Student: The target is bacterial small ribosomal subunit protein bS6: MRVYELVLVLKTSLSETNRKKLLETIKGFLPDFKIVKEEEWGQKPLAYSITREIAGYYLNWVFELKGELPKDFEKKLITNDNILRHLLLKKK

The starting minibinder is: QRNYEILFRQADRAARKYGMDVRRLRERITSLVRALDAAAESGDEDGYTEALGKLVNDFPGGKSLRIEEDENGIPYLEVLPR

Computed backbone of the complex, before any changes:
């Protein structure tokens, strides 16, 4: 069992509905996972602007995987225009 | 308890690439990682959340980050393209 912590920083221009759709899309990238913790930290000013964005919407997950993290998981995050940045921490 | 040498090299590389003060960047990353580790050891959930958010927000160039351990259990920071 592997445990990861993920911080997502999303565009603030996303509606709540589209943000929820994006989060479900991201969950679909992970096989057989279990959310241990899911928190919304909300909108925060960015210390460094990203593509002219001056704020981001912060979200934090802790999740467990039975298997390996898909090798393309982070690539899928990085290539999504609505995800400004992320931090992935392997806890276990 | 984390081995910070690898983190310092990655911070130095990032500072040079983005024109930042190397000493300031190393000090900032070290402080945040220490705060993260201390909060985890003491069960300080609010402190942990604050340190984690600052780590992801304050890294220059708006880059995504991965923190993992190598084969020998030594932690490292990988700076990913945006």
């Amino acid at each position: 069992m592997r445990v990861y912590e993920l911080v997502l920083v999303l565009k603030t221009s996303l509606s709540e509905t589209n943000r929820k759709k994006l989060l479900e899309t991201i969950k679909g990238f992970l096989p057989d996972f279990k959310i241990v913790k899911e928190e919304e930290w909300g909108q925060k000013p960015l210390a460094y602007s990203i593509t002219r964005e001056i704020a981001g919407y912060y979200l934090n997950w802790v999740f467990e995987l039975k298997g390996e993290l898909p090798k393309d998981f982070e690539k899928k995050l990085i290539t999504n225009d609505n995800i400004l940045r992320h931090l992935l921490l392997k806890k276990k | 308890q984390r081995n910070y040498e690898i983190l310092f090299r990655q911070a130095d590389r990032a500072a040079r690439k983005y024109g930042m003060d190397v000493r300031r960047l190393r000090e900032r990353i070290t402080s945040l990682v220490r705060a993260l580790d201390a909060a985890a050891e003491s069960g300080d959930e609010d402190g942990y959340t604050e340190a984690l958010g600052k780590l992801v927000n304050d890294f220059p160039g708006g880059k995504s980050l991965r923190i993992e351990e190598d084969e020998n259990g030594i932690p490292y920071l990988e700076v990913l393209p945006r």

Tutor: All structures and binding effects here are computational predictions, not experimental measurements.

Student: Does the binder mutant F59D with R66V bind more tightly or more loosely than the start?

Tutor: F59's backbone hydrogen-bonds to target R85, and R66 forms a salt bridge with target E74. The prediction is looser binding, with no reliable pose. Losing that bridge may matter, but the edits are not separated.

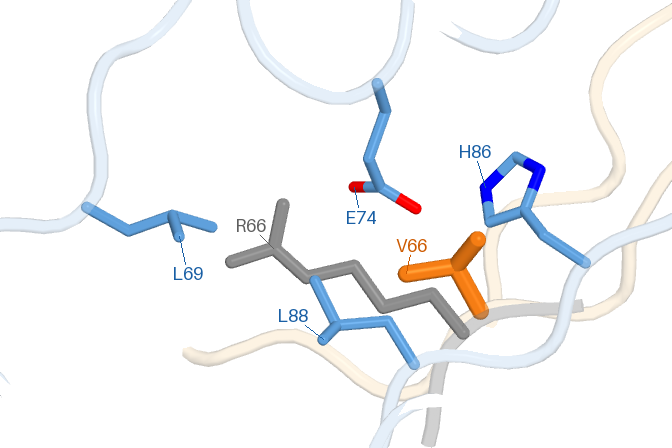
R66V near target E74, H86 and L88, with the old side chain gray, the new one orange and target residues blue. Throughout, dashed lines are the polar contacts of just the one model drawn; only those that persist from model to model count as bonds in the text.

Student: What is the net effect of L65I?

Tutor: L65, in the binder's first strand, pairs backbones with target H86 and L88 and rests against L87. A net gain is predicted, so this becomes the parent sequence for further edits. Isoleucine keeps those contacts, and its branched shape may favor the strand.

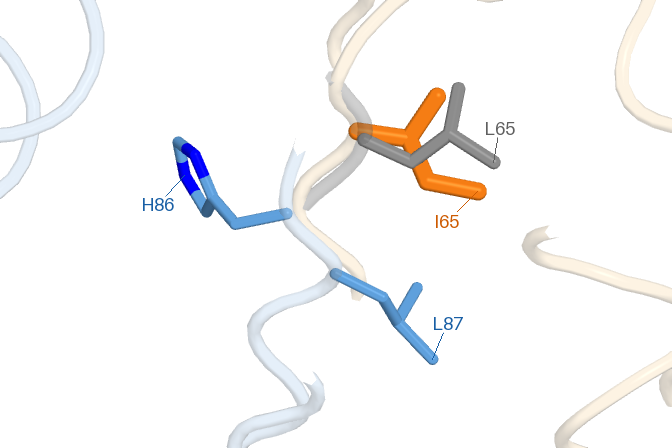
L65I beside target H86 and L87.

Student: Would dropping E68P mean missing a better binder?

Tutor: E68, in the same strand, lies against target K90. No, predicted binding declines. No dependable pose emerges; proline plausibly distorts the pairing strand.

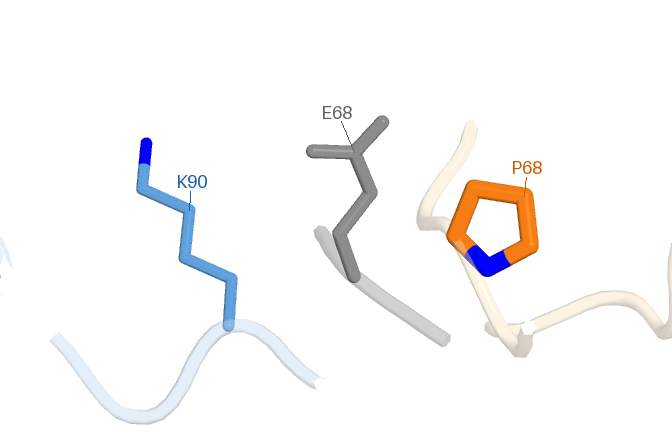
E68P beside target K90.

Student: Would G62A make binding worse or better?

Tutor: This loop glycine's backbone hydrogen-bonds to target R85. Binding is expected to be worse, and the pose is uncertain. The loop may need a bend that glycine adopts more easily.

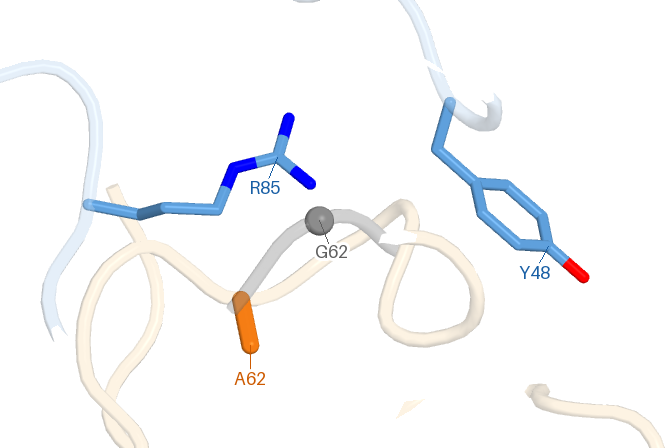
G62A laid onto the earlier design's pose, near target Y48 and R85.

Student: Is binding tighter or looser with D58A and F59M?

Tutor: Both loop residues graze target Y48, and D58 also A47. Modelled binding is tighter, making this the parent sequence. Neither new residue holds a steady contact, but binder N57 trades several contacts for ones with target A47 and R85, so the benefit may be indirect.

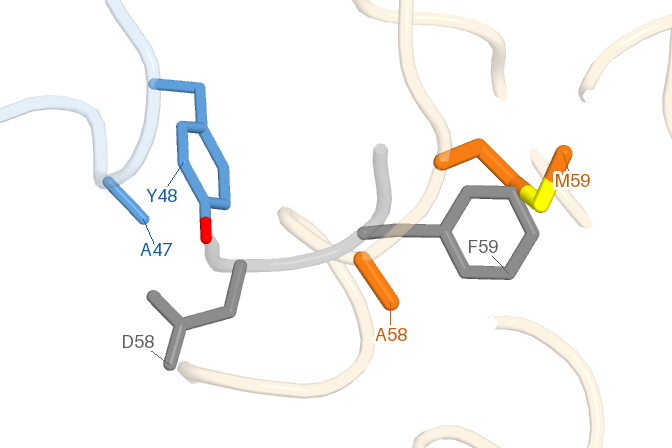
D58A and F59M near target A47 and Y48.

Student: What do Y48K and V56A do overall?

Tutor: In the binder's third helix, Y48 hydrogen-bonds to target E5 and K91, while V56 nestles among target V7, V9, Y58, R85, H86 and L87. No net effect is predicted, so the parent sequence stays. Alanine reaches only V7, a loss perhaps offset by new salt bridges from binder K48 and E45 to target E5 and K37.

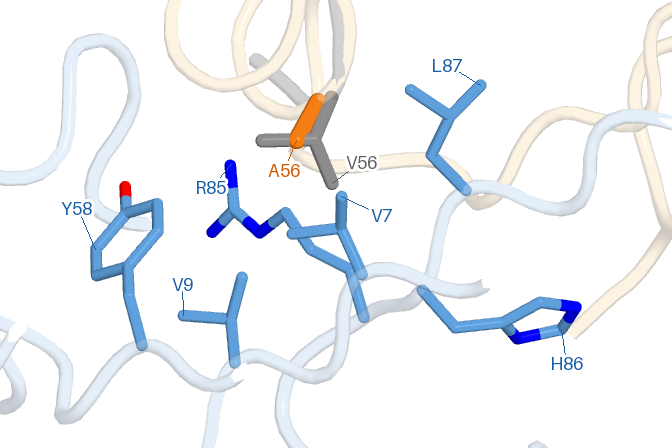
V56A among target V7, V9, Y58 and L87.

Student: Would I miss anything by skipping K63T?

Tutor: K63 is a loop residue without a lasting target contact. No, computed binding falls. Threonine makes none either. Hydrogen bonds to target R85 rearrange and binder I67 leaves target L87, but the cause is unclear.

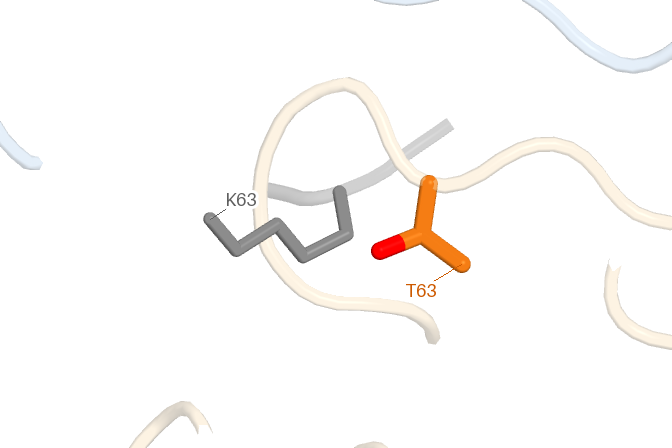
K63T, with no target residue close enough to draw.

Student: Would V56M with R66H hurt or help?

Tutor: V56 occupies the patch around target V7 and L87; R66 touches target E74 and L88. Predicted binding is far worse, with no trustworthy pose. Methionine may crowd the patch, and histidine probably gives up the salt bridge; either could be responsible.

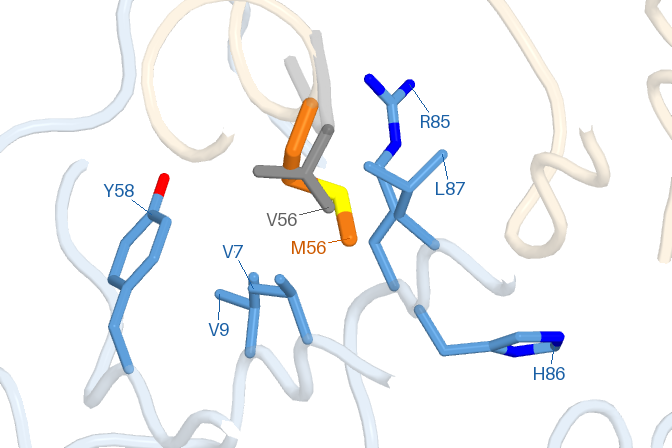
V56M among target V7, V9, R85 and L87.

Student: Does G53I tighten or loosen binding?

Tutor: G53, in the third helix, only brushes target W41. Binding tightens in the prediction, and the edit joins the parent sequence. Isoleucine lies against target W41 and K44, probably filling unused space, although binder L52 and I67 lose touch with target L87.

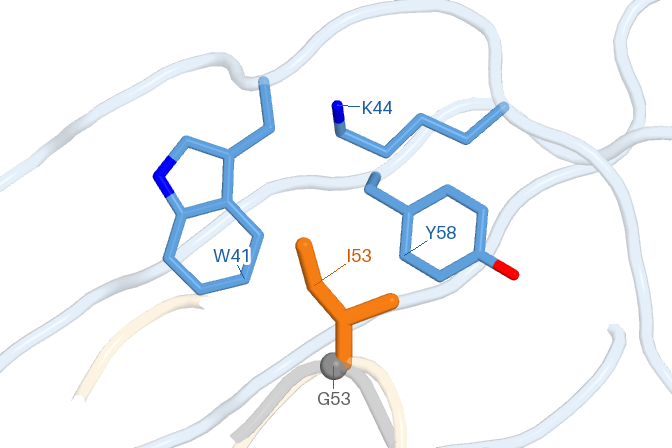
G53I near target W41, K44 and Y58.

Student: What is the net result of G61P with P75L?

Tutor: G61, in the loop, skims target Y48 and I50; P75, in the second strand, has no stable target contact. A large gain is predicted, and both carry forward. The new residues hardly meet the target, but the backbones of binder M59 and P60 now hydrogen-bond to target R85. Proline may stiffen the loop helpfully, though P75L could also contribute.

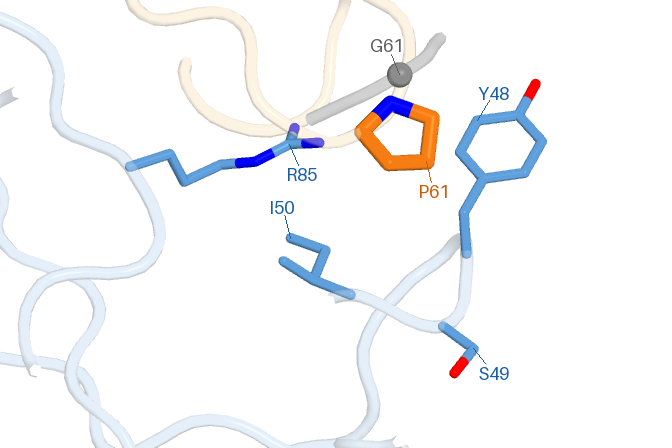
G61P near target Y48, I50 and R85.

Student: Would discarding the mutant with F8K, Y48R and S64E cost me a better binder?

Tutor: F8, in the first helix, has no regular target contact. Binder Y48 hydrogen-bonds to target E5 and K91, and strand residue S64 to target H86. Yes, keep it as the parent sequence; it is predicted to bind better. R48 forms a salt bridge with target E5, despite nearby K91, and E64 forms one with target R85, while K8 stays uninvolved. The charge pairs may explain the gain, but no edit is isolated.

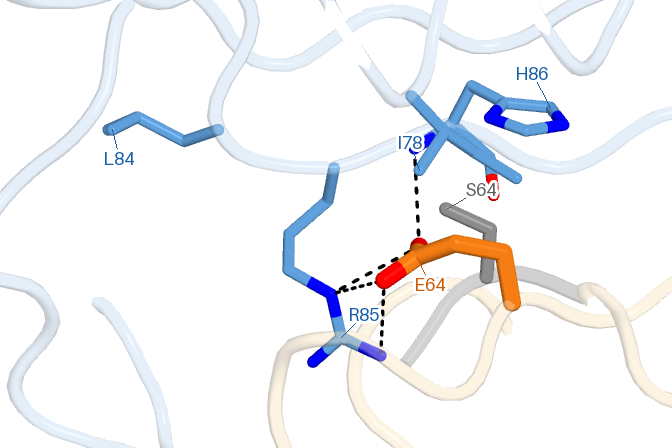
S64E near target I78, R85 and H86.

Student: Would P60D, R66Q and E69H be worse or better?

Tutor: P60 touches target Y48 and R85. R66 and E69 form salt bridges with target E74 and K92, and E69's backbone bonds to target R2 and K90. Far worse, by prediction. D60 and Q66 disengage, and H69 only grazes K90 and K92. Removing two charge pairs from the strand probably contributes.

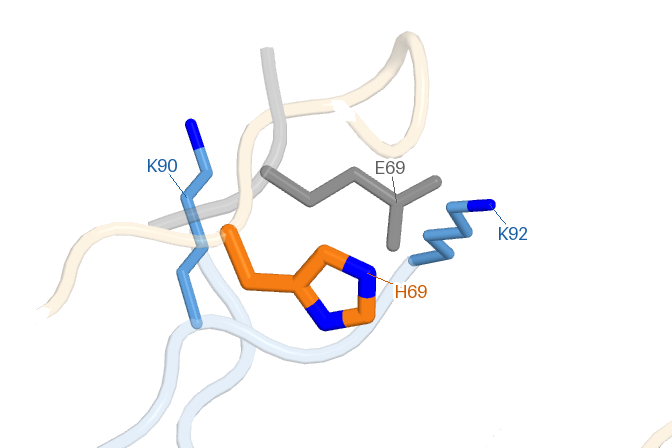
E69H beside target K90 and K92.

Student: Do L55R and E68I give a tighter or looser complex?

Tutor: L55, in the third helix, leans on target L87; E68 bridges to target R2 and touches K90. The computed complex is much looser, without a settled pose. Placing charge against a hydrophobic surface and removing a salt bridge are both plausible causes.

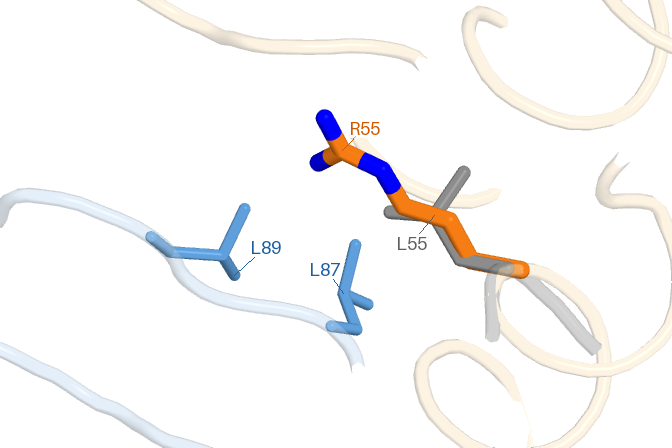
L55R near target L87 and L89.

Student: What is the combined effect of E64W, E69G and D70W?

Tutor: Along the first strand, E64 pairs with target R85 and E69 with target K92, which D70 just reaches. A large net loss is predicted. W64 settles against target I78 and H86, but G69 and W70 offer almost nothing. Both salt bridges go, as does binder I65's backbone bond to target L88, suggesting a loosened strand.

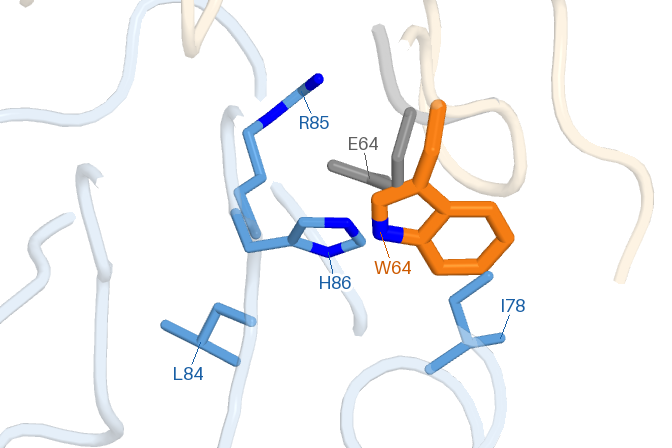
E64W near target I78, R85 and H86.

Student: If I drop Q10S with R34K and M59F, do I miss an improvement?

Tutor: Q10 and R34, in the first two helices, lack steady target contacts; M59's backbone bonds to target R85. No, modelled binding declines. F59 keeps that bond and the other two remain uninvolved, but binder K63 and E64 lose contacts with R85, and L55 leaves target L87. The loop may shift, though no single edit can be blamed.

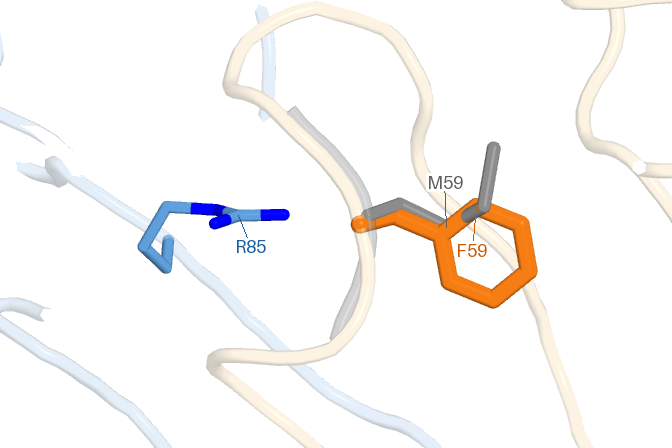
M59F beside target R85.

Student: Would M59D alone worsen or improve binding?

Tutor: M59 offers just that backbone bond to target R85. Binding is expected to worsen greatly. Aspartate forms a salt bridge with R85, but the backbone bonds from binder positions 59, 60 and 63 vanish. The new charge may draw the arginine out of a better arrangement.

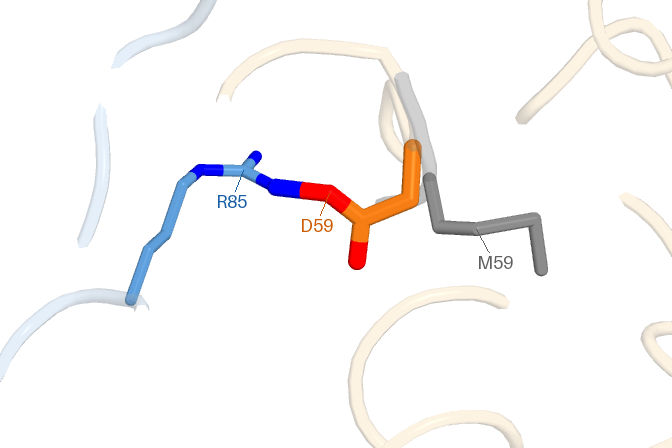
M59D beside target R85.

Student: And is M59T tighter or looser?

Tutor: The same backbone bond is at stake. Neither; predicted binding is about equal, and the parent sequence stays. Threonine keeps the bond and adds one from its side chain to target R85. Preserving the loop's network seems to matter more than adding to it.

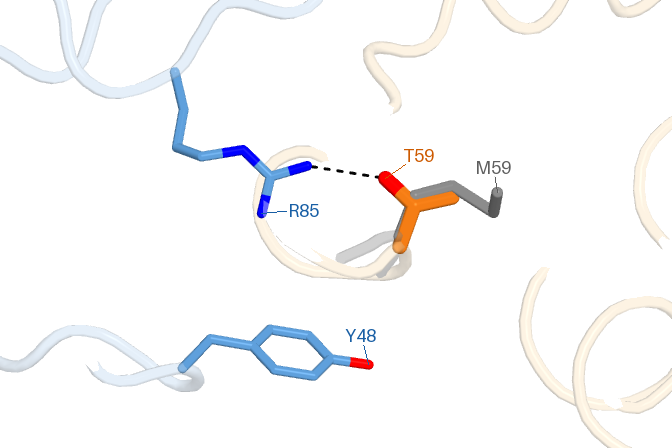
M59T near target Y48 and R85.

Student: What is the net effect of V56I with N57P?

Tutor: V56 sits against target V7, V9, R85, H86 and L87; N57 touches target A47 and hydrogen-bonds to Y58. A large loss is computed. I56 keeps all but H86, whereas P57 touches only target L46, and the binder's loop leaves target Y48. Proline may distort the helix end, or isoleucine may crowd the patch.

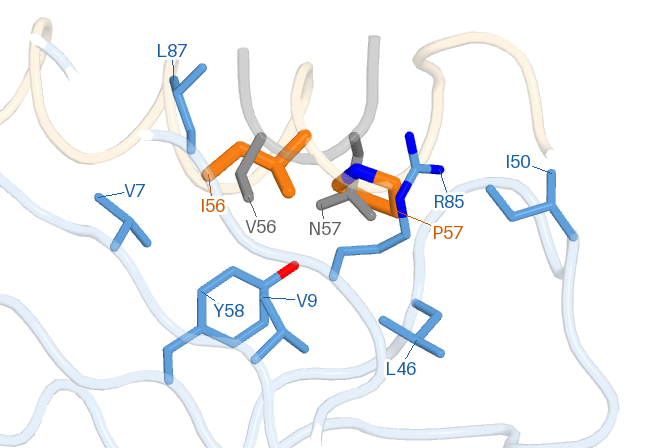
V56I and N57P near target V7, V9, L46, Y58 and L87.

Student: Which design is best overall?

Tutor: The last parent sequence, carrying F8K, Y48R, G53I, D58A, F59M, G61P, S64E, L65I and P75L, is predicted to bind far better than the start, with a confidently modelled interface: QRNYEILKRQADRAARKYGMDVRRLRERITSLVRALDAAAESGDEDGRTEALIKLVNAMPPGKEIRIEEDENGILYLEVLPR

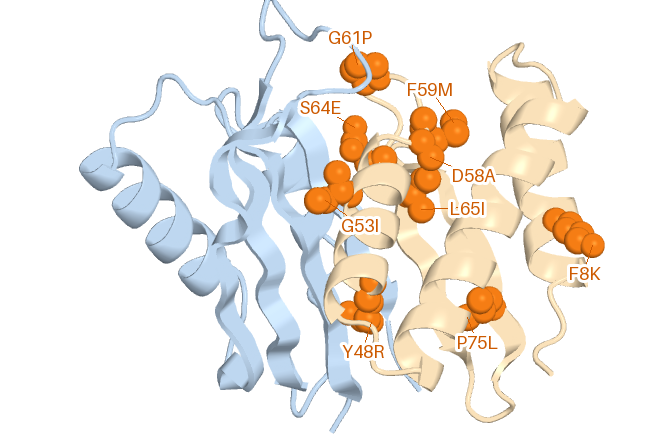
The final complex, with the target pale blue, the binder pale orange and side chains changed from the start as orange spheres.

Student: What does this target want from a binder?

Tutor: The predictions favor a helix with hydrophobic L52, I53, L55 and V56 covering target V7, V9, W41 and L87. Beside them, binder R48 meets target E5, and N57 hydrogen-bonds to target Y58. The following loop does best offering backbone hydrogen bonds to target R85, with methionine or threonine at 59, prolines at 60 and 61, and glycine at 62.

They also favor a strand pairing with target L88 and K90, where hydrophobic I65 and I67 alternate with charged E64, R66 and E68, matched to target R85, E74 and R2, and E69 reaches target K92. Many of these preferences rest on combined edits. With that caution, they argue against stripping the strand's charges, proline at 57 or 68, arginine at 55, larger residues at 56, and aspartate at 59, even though it adds a salt bridge.